Target: molybdopterin synthase sulfur carrier subunit, from Actinomycetota.

Target sequence: MATLRLFASAREAAGCGSDTFPEKSVGALLDAAIGRYGTPFAEVLPTCRVWLNGEEADRETALQDSDEVAVLPPVSGGL

Starting binder, a minibinder: SSYRGKTRTFRFKGIPYTAAPLNKKVKGKYVYYIVDEDTNKAYLVLSDKPFEDIDKLNLDEVEFIDDSVLQ

Predicted complex (target, then binder):
């Protein structure tokens, strides 16, 4: 299972700082996260950068069990 | 375990932070997305310190940048 890391407003919206998902692509993982966490997370996610192992990732990017997907809300508005 | 793309915690002046390394350089420096765990506020910082030395990160010496720098 890949690990999802959540920070700042994304962590607040999800109610957790990390979680695991069996999905095999970034997009499938994020869709599953929306289903798991609900509307608050679905509203925050479009404002966030999504990184796979430190690199910005597309929804089609494949996931392995050791992979770490990070949801990074913008910093410029938060100071 | 591999730390590439992983997160690690560190403390600076007693405050706990979580760092996520971004695999890119800005001004020849490493880029970190860090979160102050007491306030849940996030920052982007540039540092000469590689991720294996994140526990030695000195936030008084880093450059804070905004998201537009990552474009």
């Amino acid at each position: 299972m890949a690990t999802l890391r959540l920070f700042a407003s994304a962590r607040e919206a999800a109610g957790c700082g990390s979680d695991t998902f069996p999905e095999k692509s970034v997009g499938a993982l994020l869709d599953a996260a929306i289903g798991r966490y609900g509307t608050p997370f679905a509203e925050v996610l479009p404002t966030c950068r999504v990184w796979l192992n430190g690199e910005e990732a597309d929804r089609e990017t494949a996931l392995q069990d050791s992979d770490e997907v990070a949801v990074l809300p913008p910093v410029s508005g938060g100071l | 375990s591999s730390y590439r793309g992983k997160t690690r915690t560190f403390r600076f002046k007693g405050i706990p932070y979580t760092a996520a390394p971004l695999n890119k350089k800005v001004k020849g420096k490493y880029v970190y997305y860090i979160v102050d765990e007491d306030t849940n506020k996030a920052y982007l910082v540039l540092s000469d310190k590689p991720f294996e030395d994140i526990d030695k990160l000195n936030l008084d010496e880093v450059e804070f940048i905004d998201d537009s720098v990552l474009q």

Every structure and every binding outcome described here is computed by a structure prediction model; nothing has been measured in an assay.

## Trial 1: Asn40 to Trp, Leu70 to Arg

Following Asn40 to Trp and Leu70 to Arg, the complex with the target is predicted to be far less stable, and the parent sequence stands. In the parent, Asn40 on strand 4 hydrogen-bonds to the backbone of target Ala8 and to target Arg11 and Glu12, while Leu70, in a loop, lies against target Arg49. The mutant yields no pose reliable enough to read new contacts from. Arginine at 70 would bring positive charge towards Arg49, a plausible problem, but the mutations came together and neither can be blamed alone.

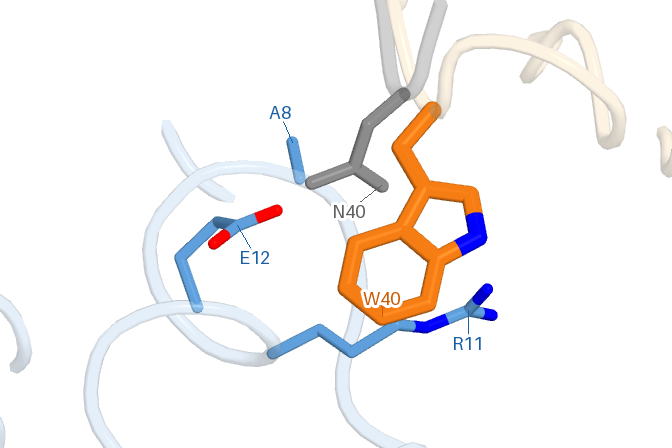
Close-up of Asn40 to Trp, with the old side chain in gray, the new one in orange and target residues Ala8, Arg11 and Glu12 in blue. These views use one predicted model apiece and draw its polar contacts as dashes; the text counts only contacts that most of the models share.

## Trial 2: Leu22 to Ile

Entry — Leu22 to Ile, binder against the target: no real change from the parent sequence is predicted, and the mutation is not carried forward. Leu22 sits in a loop and covers target Trp51. Ile22 makes only light contact with target Arg49 and Leu72, and neighbouring Asn23 loses its backbone hydrogen bonding with target Gly54. Binder Pro21 now covers Trp51 instead, which may be why the loss costs so little.

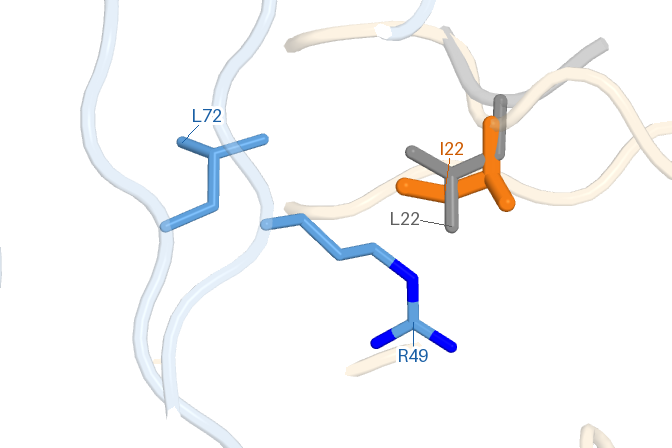
Close-up of Leu22 to Ile, the old binder laid onto the new pose, with target Arg49 and Leu72.

## Trial 3: Tyr33 to Ile

Consequence of Tyr33 to Ile: predicted weakening of binding, so the parent sequence is retained. Tyr33, on strand 3, rests on target Phe7, Leu72 and Val75, and its side chain hydrogen-bonds to the backbone of target Pro73. Ile33 still touches Phe7 and Leu72 but gives up Val75 and the hydrogen bond. Binder Asn40 also loses its packing against target Ala8. New contacts from binder Phe64 and Asp67 do not make up the difference. Isoleucine is greasy but smaller and not aromatic, so it probably covers this nonpolar patch less well.

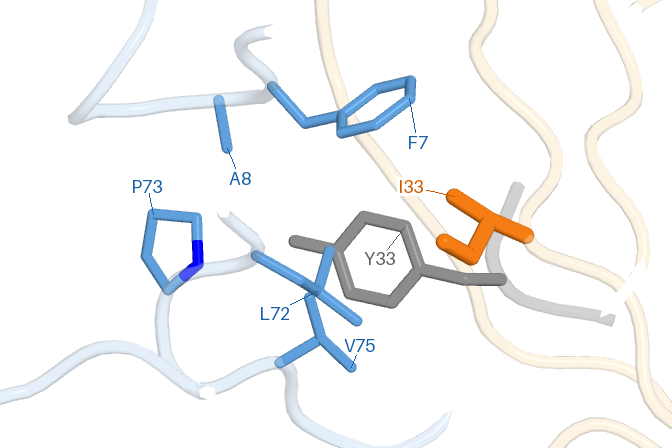
Close-up of Tyr33 to Ile, with target Phe7, Ala8, Leu72, Pro73 and Val75.

## Trial 4: Asn23 to Ser

Following Asn23 to Ser, the complex with the target is predicted to be about equally stable; the parent sequence stays. Asn23, in a loop, pairs backbone to backbone with target Gly54 and hydrogen-bonds to target Glu55. Ser23 keeps neither, making only slight contact with target Glu56. Binder Ala20 now packs against target Leu72, but the contacts do not clearly explain why so much can be lost at so little predicted cost.

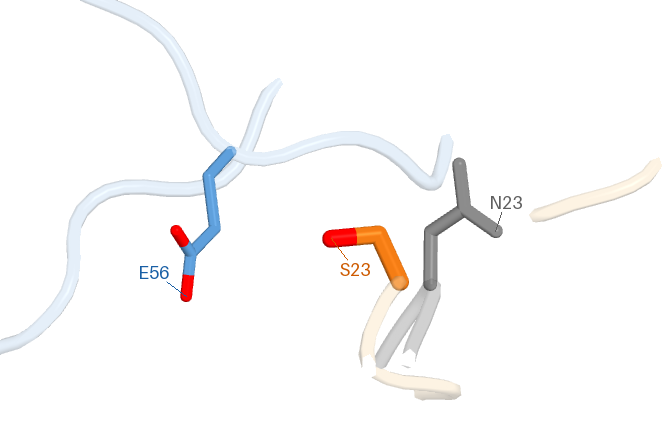
Close-up of Asn23 to Ser, the old binder laid onto the new pose, with target Glu56.

## Trial 5: Glu37 to Val

Entry — Glu37 to Val, binder against the target: a predicted step back from the parent sequence, which is kept. Glu37, in a loop, forms a salt bridge with target Arg11. Val37 has no lasting contact with the target. Binder Ala42 gains backbone hydrogen bonding with target Ser76, evidently not enough to compensate. The likely reason is simple: valine has no charge to offer an arginine.

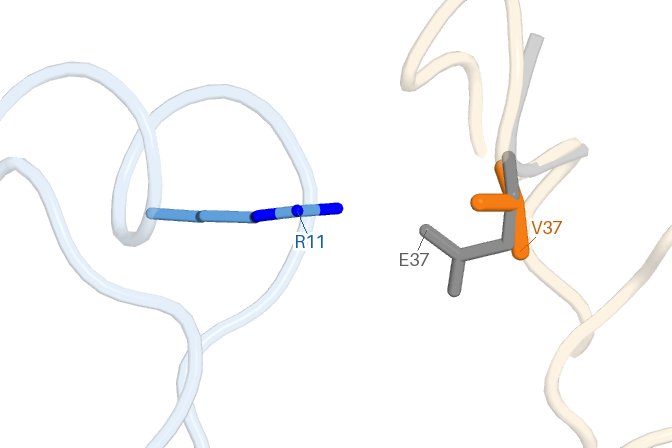
Close-up of Glu37 to Val, with target Arg11.

## Trial 6: Asp67 to Thr

Consequence of Asp67 to Thr: binding is predicted to weaken, and the parent sequence remains. Asp67, in a loop, forms a salt bridge with target Arg49, lies against target Pro74 and hydrogen-bonds through its side chain to the backbone of target Val75. Thr67 only packs against Val75. Binder Asn40, Lys41 and Ala42 pick up contacts with target Glu12 and Ser76, yet the outcome is still worse. Losing the negative charge opposite Arg49 probably matters most.

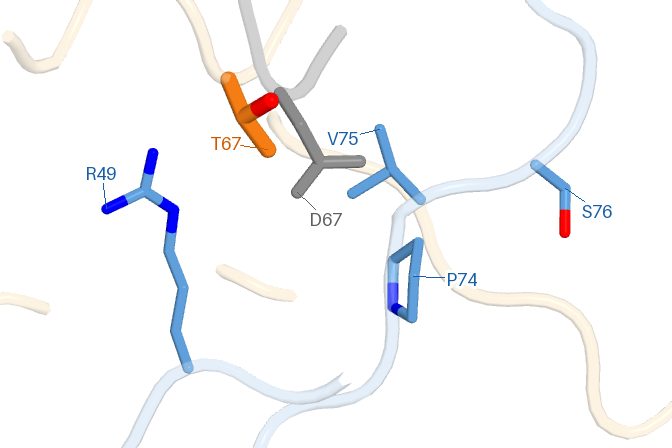
Close-up of Asp67 to Thr, with target Arg49, Pro74, Val75 and Ser76.

## Trial 7: Glu37 to Gly, Ala42 to Tyr

Following Glu37 to Gly and Ala42 to Tyr, the complex with the target is predicted to be far less stable; the parent sequence is unchanged. Glu37 holds target Arg11 by a salt bridge, and Ala42, on strand 4, lightly touches target Ala8 and Val75. No trustworthy pose emerges for the mutant. Glycine, like the valine tried earlier, cannot pair with Arg11, but how much of the larger drop comes from Tyr42 is unresolved.

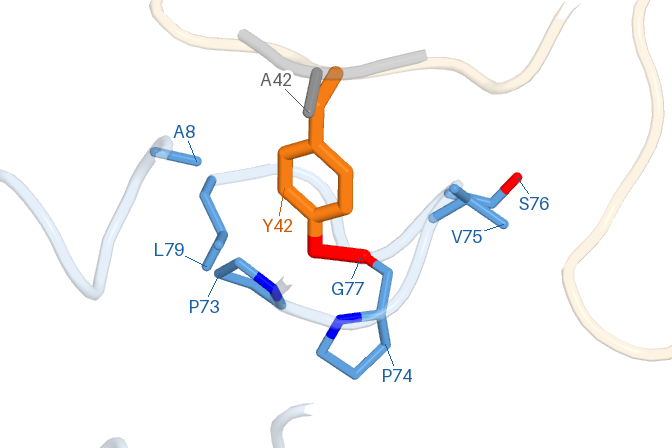
Close-up of Ala42 to Tyr, with target Ala8, Pro73, Pro74, Val75, Ser76, Gly77 and Leu79.

## Trial 8: Tyr33 to Asn

Entry — Tyr33 to Asn, binder against the target: a large predicted regression from the parent sequence, which stays in place. The tyrosine's contacts with target Phe7, Leu72, Val75 and the Pro73 backbone are described above; for Asn33 the model settles on no dependable arrangement. Asparagine is small and polar, a poor match for a nonpolar patch, and this fits its falling further than isoleucine did.

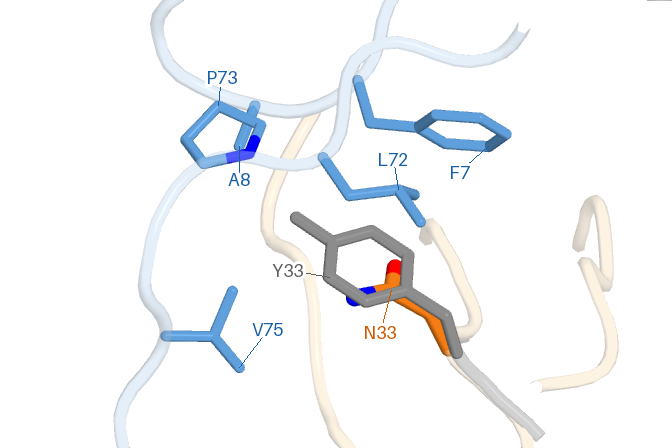
Close-up of Tyr33 to Asn, with target Phe7, Ala8, Leu72, Pro73 and Val75.

## Trial 9: Asp67 to Gly, Leu70 to Lys

Consequence of Asp67 to Gly with Leu70 to Lys: binding is predicted to weaken severely, and the parent sequence is kept. Both loop residues meet target Arg49, Asp67 through a salt bridge and Leu70 through packing. The mutant has no pose firm enough to interpret. Together the mutations remove a negative charge near Arg49 and add a positive one, which plausibly disfavors binding, though their shares cannot be separated.

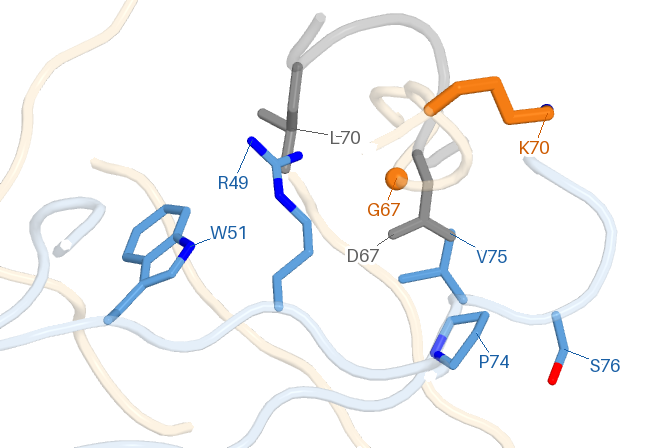
Close-up of Asp67 to Gly and Leu70 to Lys, with target Arg49, Trp51, Pro74, Val75 and Ser76.

## Trial 10: Asn23 to Glu, Leu44 to Gln

Following Asn23 to Glu and Leu44 to Gln, the complex with the target is predicted to be less stable, so the parent sequence holds. Glu23 still packs against target Glu55 but sets like charge beside it, in place of asparagine's hydrogen bonds. On strand 4, Gln44 keeps leucine's packing on target Val75 and adds a hydrogen bond to target Arg49. Repulsion at position 23 is the likelier cause, but the pair was not split.

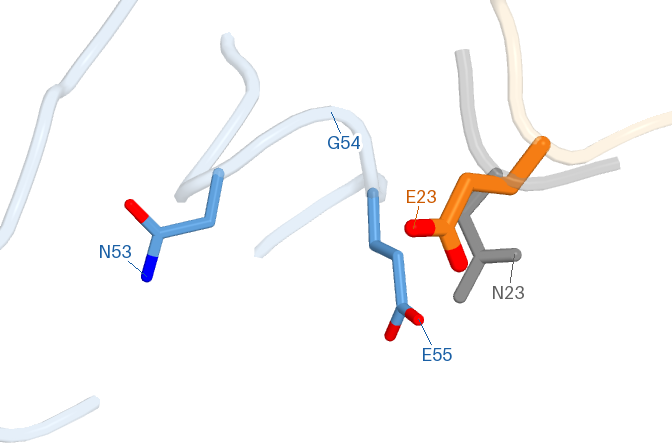
Close-up of Asn23 to Glu, with target Asn53, Gly54 and Glu55.

## Trial 11: Lys6 to Leu

Entry — Lys6 to Leu, binder against the target: a predicted improvement on the parent sequence, and the mutation is carried forward. Lys6, in a loop, hydrogen-bonds through its side chain to the backbone of target Ser66, and through its own backbone to target Glu68. Leu6 only grazes Glu68. Elsewhere, binder Lys41 and Ala42 gain contacts with target Ser76, but similar gains accompanied weaker mutants before. The contacts therefore do not explain the gain; perhaps uncharged leucine is simply cheaper to bury.

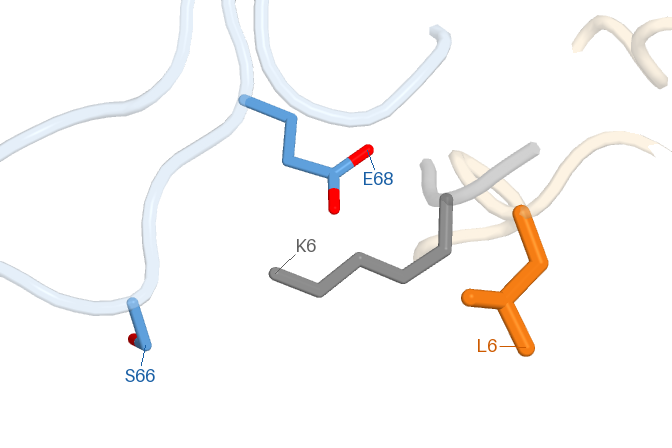
Close-up of Lys6 to Leu, with target Ser66 and Glu68.

## Trial 12: Ala20 to Tyr

Consequence of Ala20 to Tyr: predicted strengthening of binding, and the new parent sequence carries both Leu6 and Tyr20. Ala20, on strand 2, barely reaches target Phe7. Tyr20 packs against target Phe7, Trp51, Gly54, Ala70 and Leu72, and its side chain hydrogen-bonds to the Gly54 backbone. A broad aromatic ring probably suits this largely nonpolar surface, where alanine leaves most of it uncovered.

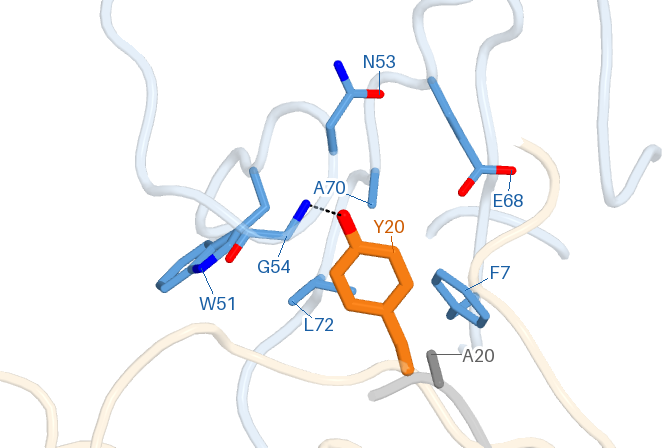
Close-up of Ala20 to Tyr, with target Phe7, Trp51, Asn53, Gly54, Glu68, Ala70 and Leu72.

## Trial 13: Gly5 to Arg, Tyr20 to Trp

Following Gly5 to Arg and Tyr20 to Trp, the complex with the target is predicted to be far less stable; the parent sequence keeps Gly5 and Tyr20. Binder Arg5, in a loop, touches target Glu68 as faintly as glycine did. Trp20 still packs widely, now including target Arg5, Asn53 and Glu68, but leaves Trp51 and loses the hydrogen bond to Gly54. Binder Thr7 also comes away from target Phe7. Tryptophan's extra bulk may fit poorly, though Arg5 of the binder could contribute.

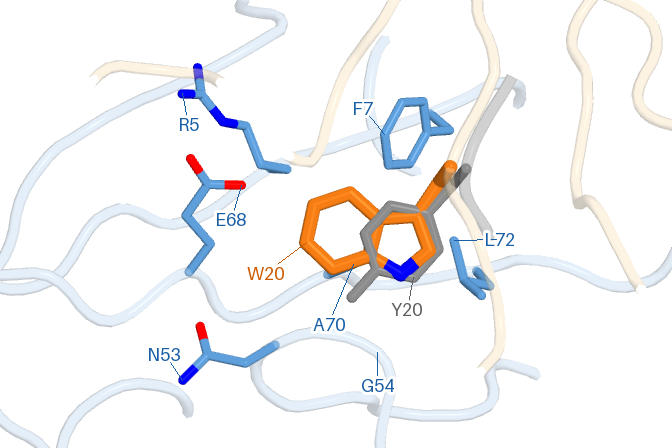
Close-up of Tyr20 to Trp, with target Arg5, Phe7, Asn53, Gly54, Glu68, Ala70 and Leu72.

## Trial 14: Leu44 to Trp

Entry — Leu44 to Trp, binder against the target: a large predicted regression from the parent sequence, which is retained. Both leucine and tryptophan pack against target Val75 from strand 4. What changes is nearby: binder Asp67 no longer packs on Val75. That seems small beside the size of the drop, so crowding by the larger side chain is only a tentative explanation.

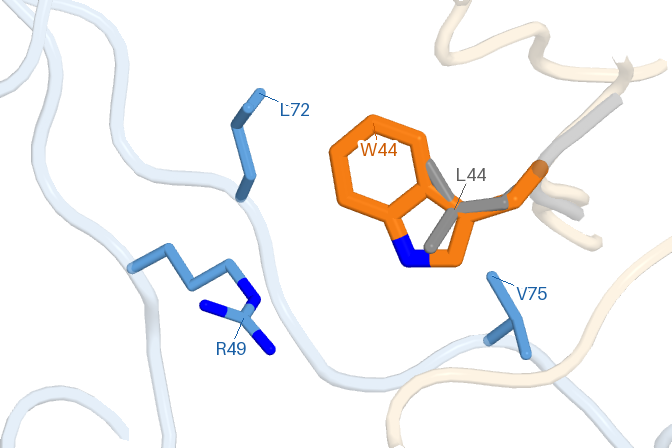
Close-up of Leu44 to Trp, with target Arg49, Leu72 and Val75.

## Trial 15: Tyr33 to Phe

Consequence of Tyr33 to Phe: binding is predicted to be preserved, with no gain to carry forward. Phe33 loses the side-chain hydrogen bond to the Pro73 backbone but still covers target Phe7, Leu72 and Val75, and now packs on Pro73 too. Set beside the isoleucine and asparagine mutants, this suggests that the aromatic ring matters more here than the hydroxyl.

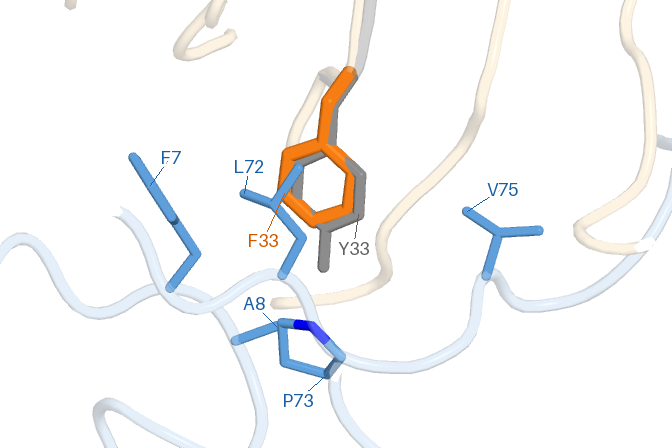
Close-up of Tyr33 to Phe, with target Phe7, Ala8, Leu72, Pro73 and Val75.

## Trial 16: Arg4 to Asp, Leu22 to Ala

Following Arg4 to Asp and Leu22 to Ala, the complex with the target is predicted to be more stable, and both mutations join the parent sequence. Arg4, in a loop, has no steady contact; Asp4 forms a salt bridge with target Arg5, plus a hydrogen bond from its own backbone. Ala22 still packs on target Trp51. Tyr20 exchanges its hydrogen bond at Gly54 for one to target Glu68. Opposite charges at position 4 offer a likely reason, but the pair was never separated.

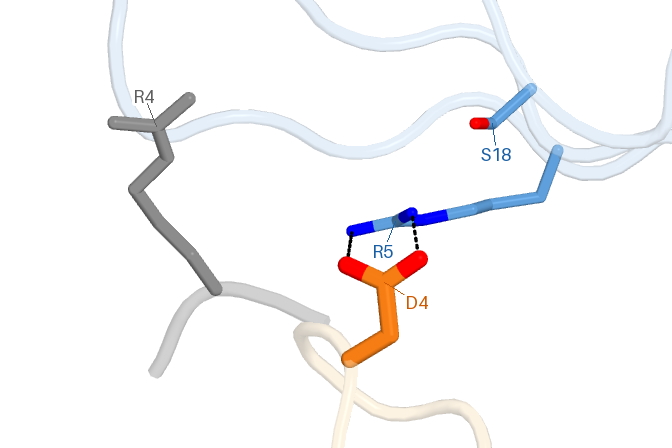
Close-up of Arg4 to Asp, the old binder laid onto the new pose, with target Arg5 and Ser18.

## Trial 17: Leu6 to Lys

Entry — Leu6 to Lys, binder against the target: a predicted regression from the parent sequence, so Leu6 stays. By now Leu6 packs on target Asn53 and Glu68 and hydrogen-bonds to Glu68 through its backbone. Lys6 holds no steady contact, and Asp4 loses its salt bridge with target Arg5. This reversal agrees with the earlier gain from leucine, although why lysine fails to settle near Glu68 is unclear.

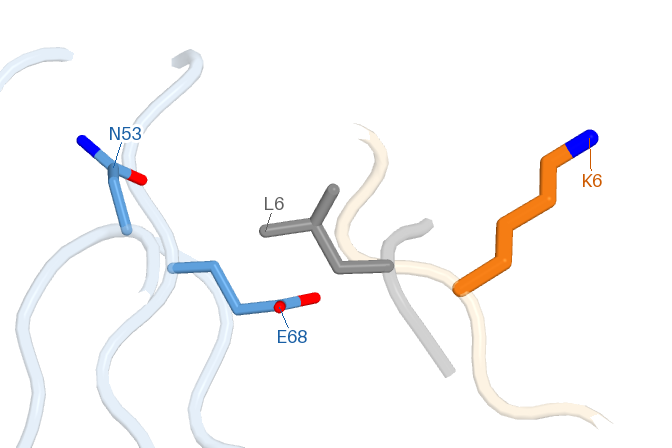
Close-up of Leu6 to Lys, with target Asn53 and Glu68.

## The final sequence

The best design is the parent sequence of the last trial, carrying Arg4 to Asp, Lys6 to Leu, Ala20 to Tyr and Leu22 to Ala. It is predicted to bind far better than the starting binder.

Final binder: SSYDGLTRTFRFKGIPYTAYPANKKVKGKYVYYIVDEDTNKAYLVLSDKPFEDIDKLNLDEVEFIDDSVLQ

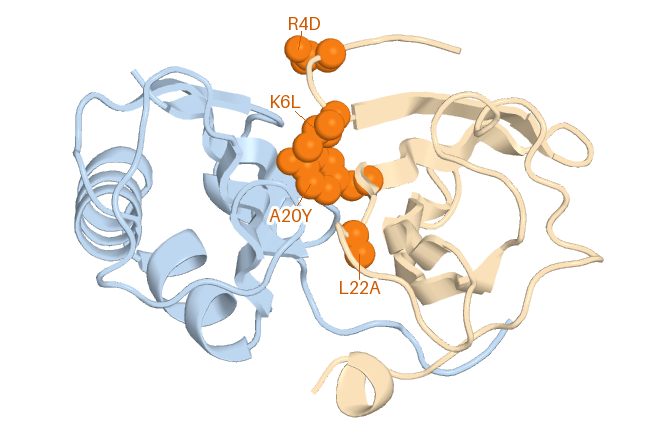
The whole final complex, target in pale blue and binder in pale orange, with the side chains that differ from the start as orange spheres.

## What this target wants from a binder

The predictions favor an aromatic ring at position 33, over target Phe7, Leu72 and Val75: tyrosine and phenylalanine do equally well, isoleucine worse and asparagine far worse. Tyrosine at 20 extends that nonpolar cover; tryptophan there fared badly, though alongside another mutation.

Around this patch, the target's arginines call for acids. Glu37 faces Arg11 and Asp67 faces Arg49, and replacing either without a partner mutation weakens predicted binding. Asp4 facing Arg5 looks favorable too, but arrived with Ala22.

Leucine is preferred over lysine at position 6, in both directions tested. Leucine also suits position 44, where tryptophan is strongly disfavored. Position 22 is forgiving, and position 23 tolerates serine.

The things to avoid are added negative charge near Glu55, added positive charge near Arg49, and bulk at positions 40 and 42. All of these cautions rest on paired mutations, so they remain provisional.